Q: The target is a YdhG-like domain-containing protein from Leptospira: MTQKKNHFQKFTNQDVAETFADYSPSVREKLFHLRELIFETAKEAQGVGKVEEVLKWGQPSYITPESKSGTTIRIDALKGESKEYAIFFHCQTDLISRFRKLYPKKFRFEGNRSIIFSENTKIPEKELKQCISFALTYHSDKKKKLN

The starting minibinder is: MTIEEEEDRAFAALSPRAKRILERAEELYRRGIMGLDEVLEFLVRQIEENRFSARERRDMFILMRDFPQDPAKLRRMPRARRLRERLEALARER

In silico complex, binder last:
Amino acid sequence: MTQKKNHFQKFTNQDVAETFADYSPSVREKLFHLRELIFETAKEAQGVGKVEEVLKWGQPSYITPESKSGTTIRIDALKGESKEYAIFFHCQTDLISRFRKLYPKKFRFEGNRSIIFSENTKIPEKELKQCISFALTYHSDKKKKLN
Amino acid sequence: MTIEEEEDRAFAALSPRAKRILERAEELYRRGIMGLDEVLEFLVRQIEENRFSARERRDMFILMRDFPQDPAKLRRMPRARRLRERLEALARER
Repeated sequence: MTQKKNHFQKFTNQDVAETFADYSPSVREKLFHLRELIFETAKEAQGVGKVEEVLKWGQPSYITPESKSGTTIRIDALKGESKEYAIFFHCQTDLISRFRKLYPKKFRFEGNRSIIFSENTKIPEKELKQCISFALTYHSDKKKKLN
Repeated sequence: MTIEEEEDRAFAALSPRAKRILERAEELYRRGIMGLDEVLEFLVRQIEENRFSARERRDMFILMRDFPQDPAKLRRMPRARRLRERLEALARER
């Protein structure tokens, strides 16, 4: 892989890098794609700034500690389910409820925190990046509404 | 206050023993040594045995409430769901 033209954000957290190395190859590629969309969306959105990648409960997690603009996003393979993976939003937010209203036929939603994909699902990238953007600006959007 | 600020405050307020229990649970889950129902049972048992204050039980729950990230799996795991409900109840008890 070339270091200069890199489709993947470099890992700065070795525990996260090891977690990605442990996924099955097919699911790892799908999770790389979700990871790429998160970093891309953060660069495109105003006021997000640096996204920090950490492990939370063994899951790759994406936070905005400098700007404090967003709520936590997580991604993972689904345990005990063959070839499924997911993006998770914090259970204390209303994000999944809002996404169901915005995109009722674009995603498979589960509970109050999850969008689930199978390995054969074509990701609606534009709509998913909008969901990611809402998460990455979740707190700053709330602050604007109070003003 | 943000969700993340609430979690940061909860972590800072925990006793060393409560921190060690949460760190142990995370480690055992991450390494695949315990599954979801086993980790939840470990957490319930540790909280019951250690007699944490009501405030500390609430703070521990704030840090673990987003733990189960597989809602389809929880639906198929009635024991894990019951254990999660028990953790939530422990957080609300006096």

A: All structures and binding outcomes here are predictions, with no measurements behind them.

Q: Say what Leu36Arg with Met77Phe does to the interaction. Neither original binder residue steadily touches the target.

A: The predicted interaction holds, and the parent sequence stays. Neither new side chain makes steady contact, though binder Val39 now meets target Trp57.

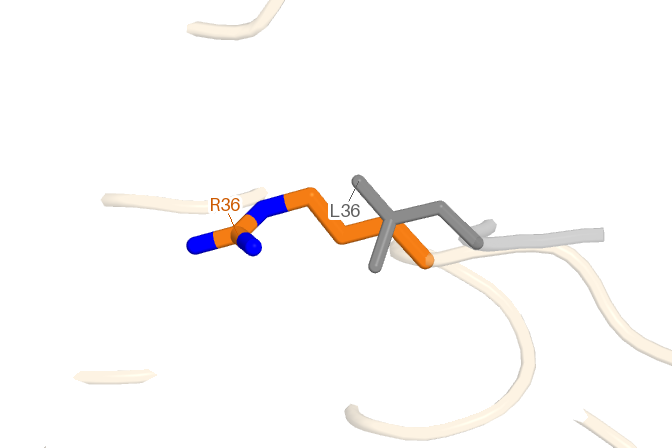
Leu36Arg, with no target residue near enough to draw; close-ups show old side chains gray, new ones orange and target residues blue. In every panel, a dashed line is a polar contact in that particular model; a bond that most other predictions lack is treated as absent in the text.

Q: Does Leu36Arg with Met64Ile reduce the binder's hold? Met64 packs against target Trp57.

A: No, the predicted hold becomes firmer, and this variant becomes the parent sequence. Ile64 only grazes Trp57 and Arg36 has no steady partner, but binder Tyr29 gains Trp57 and binder Pro71 gains target Leu78. The benefit may be indirect.

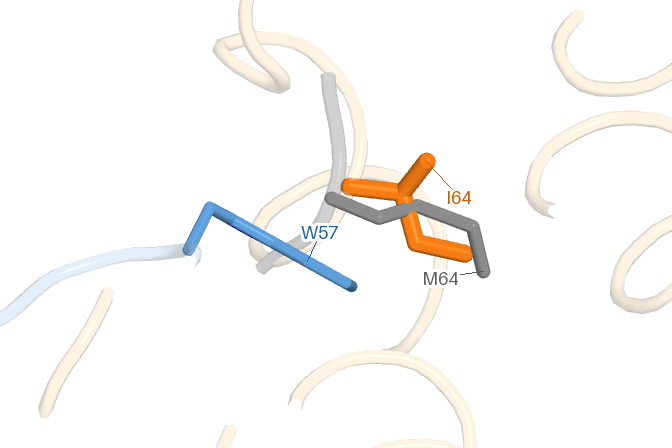
Met64Ile beside target Trp57.

Q: In the model, does Arg30Glu with Asp70Asn tighten or loosen the complex? Arg30 rests on target Gly58, while Asp70 brushes target Leu78 and Lys79.

A: It loosens the modelled complex. Glu30 packs against target Trp57 and Gly58 and hydrogen-bonds to the Gly58 backbone, while Asn70 loses contact. Removing a negative charge near Lys79 may outweigh those gains.

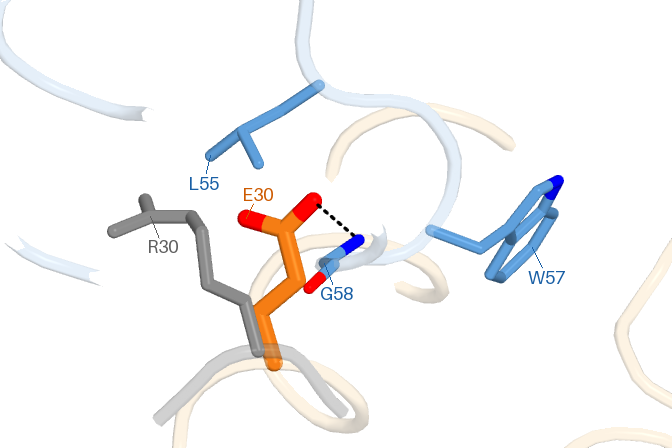
Arg30Glu with target Leu55, Trp57 and Gly58.

Q: Say what Glu26Arg does. Glu26, in the second helix, lies against target Trp57 and hydrogen-bonds to its backbone.

A: The predicted interaction loosens. Arginine keeps the packing but loses the hydrogen bond, probably because its side chain cannot accept one as glutamate does.

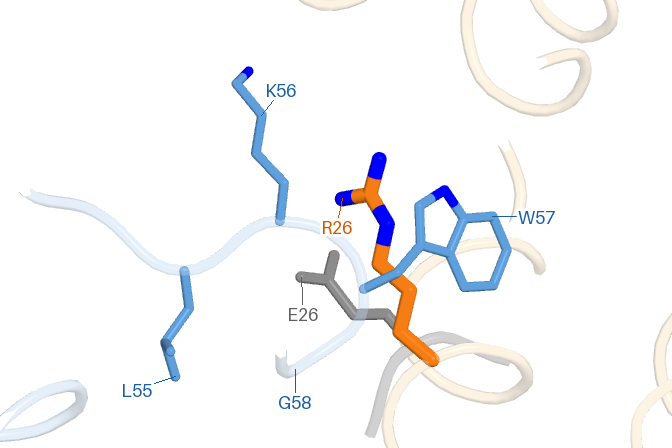
Glu26Arg with target Leu55, Lys56, Trp57 and Gly58.

Q: Does Phe67Pro weaken the hold? This loop residue packs against target Trp57, and its backbone hydrogen-bonds to target Arg113.

A: Yes, the predicted hold is reduced. The backbone bond survives, but position 67 leaves Trp57 and binder Pro68 leaves target Gln59. Binder Val39 and Ile64 now meet Trp57, apparently without making up for the aromatic ring.

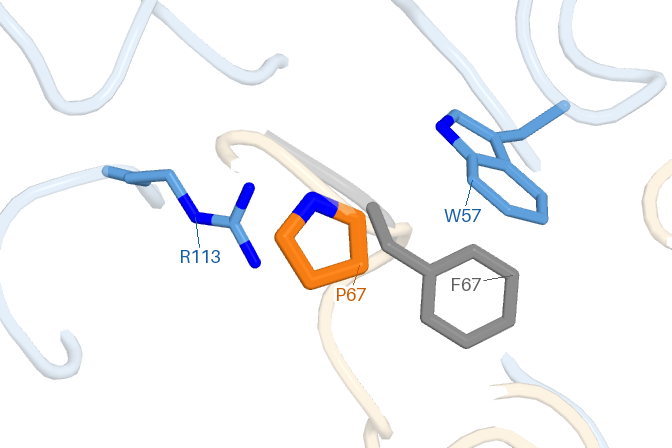
Phe67Pro with target Trp57 and Arg113.

Q: Does Glu4Met with Leu74Ser tighten or loosen the complex? Glu4, in the first helix, hydrogen-bonds to target Thr71, Thr72 and His139; Leu74 grazes target Glu110.

A: It loosens the modelled complex. Met4 lies instead against target Ile63, Thr64, Pro65 and Lys68, and Ser74 has no steady contact. Losing glutamate's hydrogen bonds is a likely cause, though Ser74 may contribute.

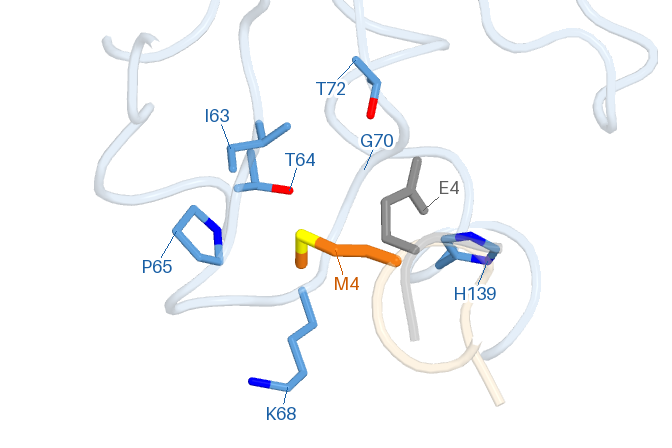
Glu4Met with target Ile63, Thr64, Pro65, Lys68, Gly70, Thr72 and His139.

Q: Say what Ile3Asn does. Ile3 nestles against target His90, Gln92 and His139.

A: The predicted interaction loosens. Asn3 keeps the first two partners but loses His139, suggesting that a branched nonpolar side chain fills this spot better.

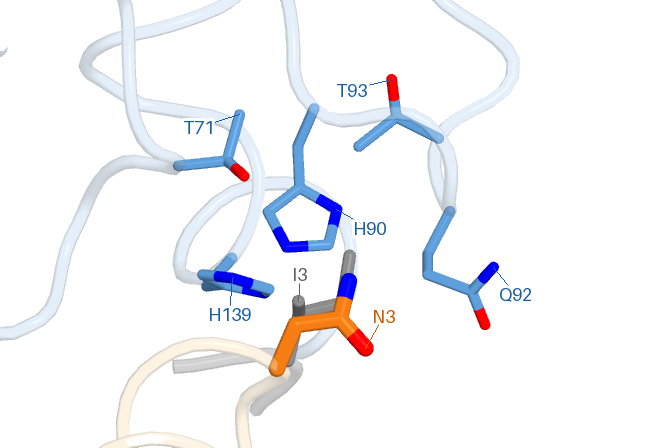
Ile3Asn with target Thr71, His90, Gln92, Thr93 and His139.

Q: Does Arg65Lys reduce the hold? Arg65 sits in a loop against target Gln92.

A: Yes, the predicted hold weakens. Lys65 still meets Gln92, but binder Tyr29 loses target Trp57. Positive charge alone seems insufficient; the local contacts do not show why.

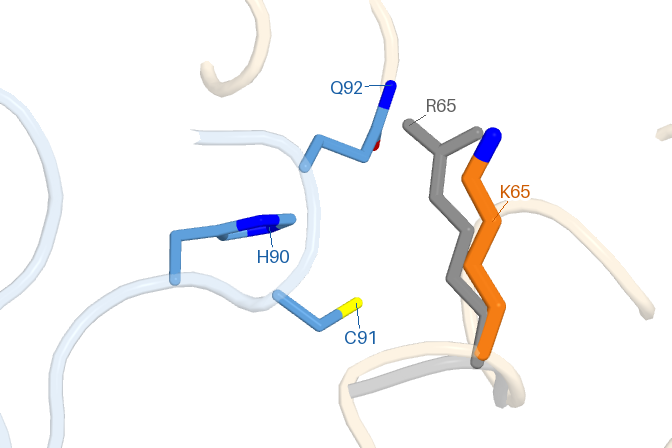
Arg65Lys with target His90, Cys91 and Gln92.

Q: Does Tyr29Val with Arg30Glu tighten or loosen the complex? In the second helix, these residues touch target Trp57 and Gly58, respectively.

A: It tightens the modelled complex, and both replacements enter the parent sequence. Val29 keeps Trp57, Glu30 meets target Leu55, and binder Arg36 forms a salt bridge with target Asp76. That bridge may outweigh new like-charge approaches, binder Arg36 to target Lys79 and binder Arg84 to target Arg113. Glu30 fared worse alongside Asn70, so context seems to matter.

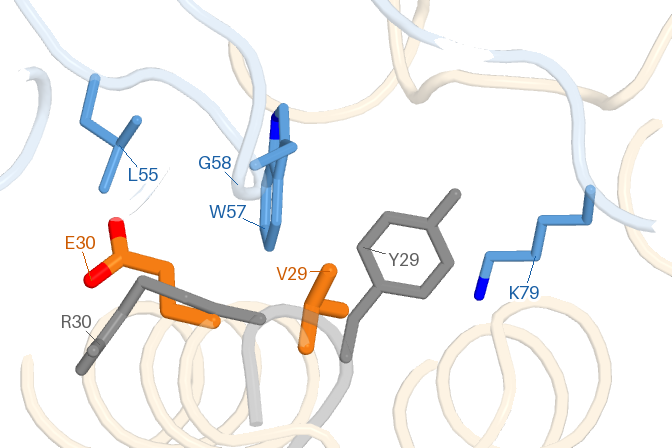
Tyr29Val and Arg30Glu with target Leu55, Trp57, Gly58 and Lys79.

Q: Say what Glu5Arg with Ala25Met does. Glu5 forms a salt bridge with target Lys68, and Ala25 sits against target Trp57.

A: The predicted interaction loosens sharply, and the binder has no reliable placement. Arg5 might repel Lys68, or Met25 might crowd Trp57.

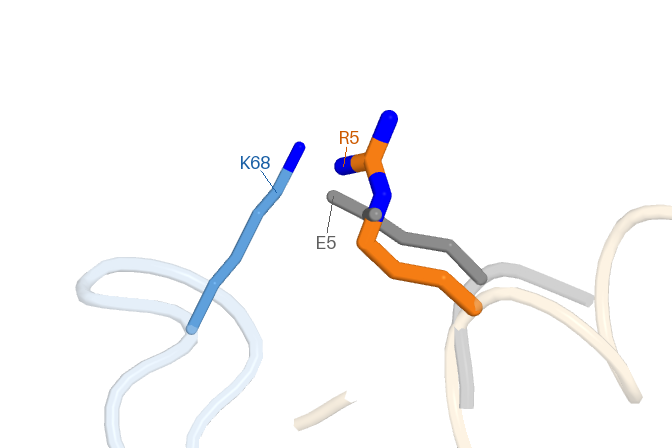
Glu5Arg near target Lys68, with the variant superimposed on the parent sequence's pose.

Q: Does Glu5Ala with Arg75Tyr reduce the hold? The original residues form salt bridges with target Lys68 and Glu110, respectively.

A: No, the predicted hold is about the same, and the parent sequence stays. Neither new residue makes steady contact, so both bridges appear dispensable.

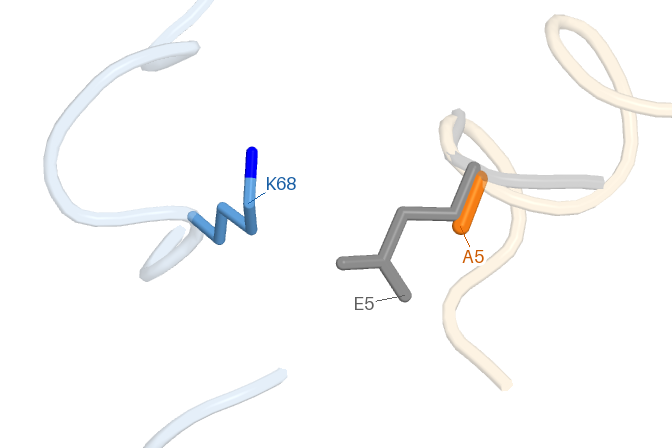
Glu5Ala near target Lys68.

Q: Does Glu4Asp tighten or loosen the complex? Glu4 bonds to target Thr71, Thr72 and His139, including the Thr72 backbone.

A: It greatly loosens the modelled complex. Asp4 merely skims target Gly70 and Thr72. Although the charge is unchanged, aspartate is one carbon shorter and probably cannot reach the hydrogen-bond partners.

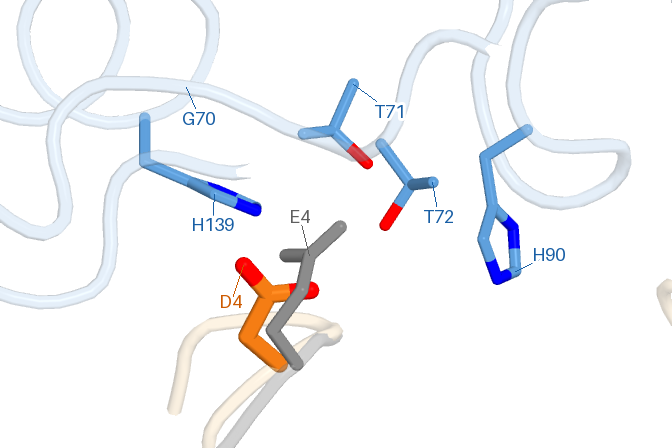
Glu4Asp with target Gly70, Thr71, Thr72, His90 and His139.

Q: Say what Glu4Thr with Glu5Gln does. Glu4 holds those same hydrogen bonds, and Glu5 pairs with target Lys68.

A: The predicted interaction loosens greatly. Thr4 only brushes target Gly70 and His139, and Gln5 has no steady partner. Since alanine was tolerated at position 5, position 4 is the likelier cause.

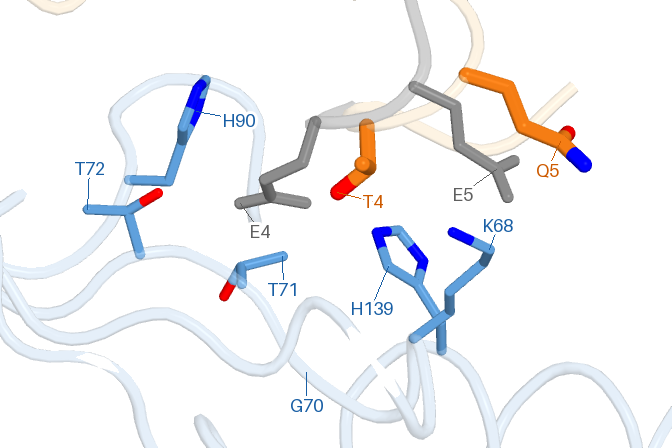
Glu4Thr and Glu5Gln with target Lys68, Gly70, Thr71, Thr72, His90 and His139.

Q: Does Ala25Met with Arg65Thr reduce the hold? Ala25 touches target Trp57; Arg65 touches target Gln92, and its backbone bonds to target Arg113.

A: Yes, the predicted hold falls steeply. Both positions keep their packing partners, but the Arg113 bond disappears, and binder Val29 loses Trp57 as Ile64 gains it. Either replacement could be responsible: both Met25 variants fare much worse, and Lys65 also lost ground.

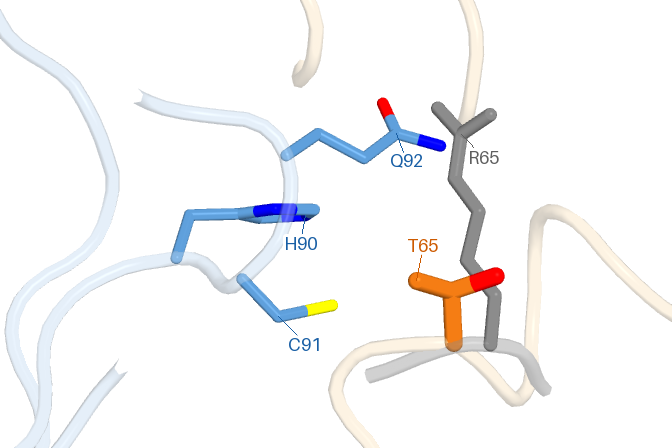
Arg65Thr with target His90, Cys91 and Gln92.

Q: Does Ala72Val tighten or loosen the complex? Ala72, in the fifth helix, has no steady target contact.

A: It tightens the modelled complex and joins the parent sequence. Val72 lightly touches target Glu84, Glu110 and Ile116. Binder Arg36 gains hydrogen bonds to the backbone of target Trp57 and Gly58, and binder Leu43 meets Trp57. The extra bulk may subtly reseat the binder.

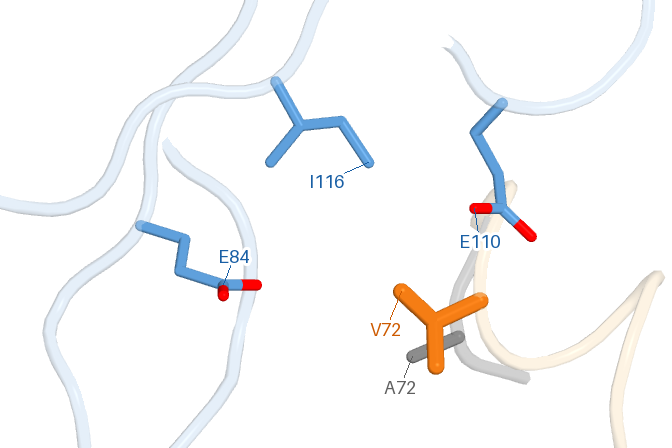
Ala72Val with target Glu84, Glu110 and Ile116.

Q: Say what Pro68Met does. This loop proline rests against target Trp57 and Gln59.

A: The predicted interaction loosens. Met68 has no steady contact, and binder Arg36 loses its hydrogen bonds and salt bridge, although binder Gln69 gains target Cys91 and Arg113. Proline's rigidity probably helps position the loop.

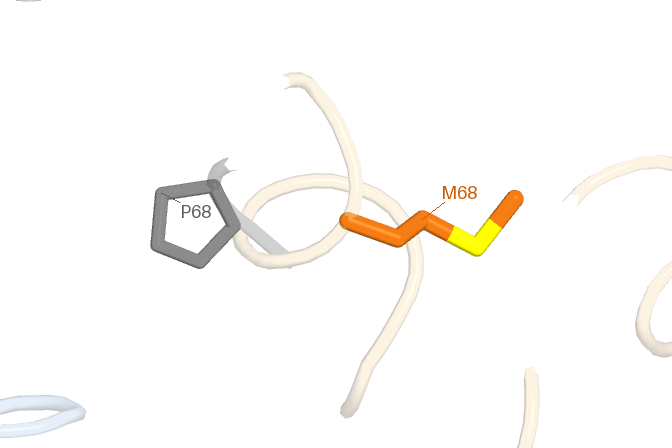
Pro68Met, with the parent sequence superimposed on the new pose and no target residue near enough to draw.

Q: Which design ranks best overall?

A: The one carrying Tyr29Val, Arg30Glu, Leu36Arg, Met64Ile and Ala72Val, predicted to bind far better than the start, with a confidently modelled interface: MTIEEEEDRAFAALSPRAKRILERAEELVERGIMGRDEVLEFLVRQIEENRFSARERRDMFILIRDFPQDPVKLRRMPRARRLRERLEALARER

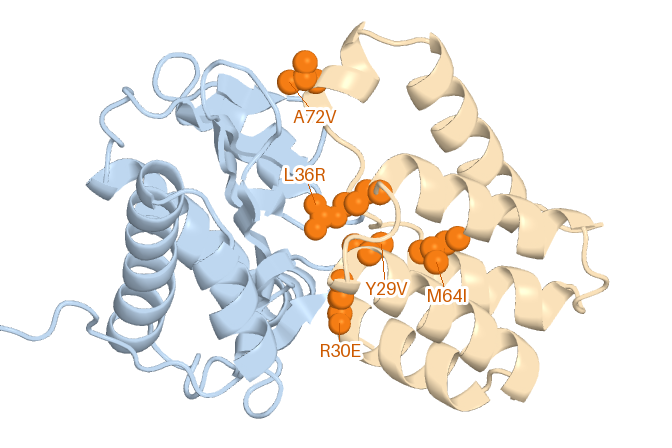
The final complex, with the target pale blue, the binder pale orange and the replaced side chains as orange spheres.

Q: What does this target want from a binder?

A: The predictions favor enclosing target Trp57 with binder Ala25, Val29, Leu43, aromatic Phe67 and rigid Pro68, while Glu26 and Arg36 bond to the nearby target backbone and Arg36 pairs with target Asp76. In the binder's first helix, they favor nonpolar Ile3 and a full-length glutamate at position 4, reaching target Thr71, Thr72 and His139.

They also favor arginine at binder position 65 and valine at 72. Binder Asp66 pairs with target Arg74 and Arg113, and binder Pro71 packs against target Leu78, Phe88 and Ile116, though neither was varied. The salt bridges from binder positions 5 and 75 seem optional.

The models argue against shortening Glu4, making Ile3 polar, reversing Glu26's charge, giving up Phe67 or Pro68 and, less certainly, enlarging Ala25.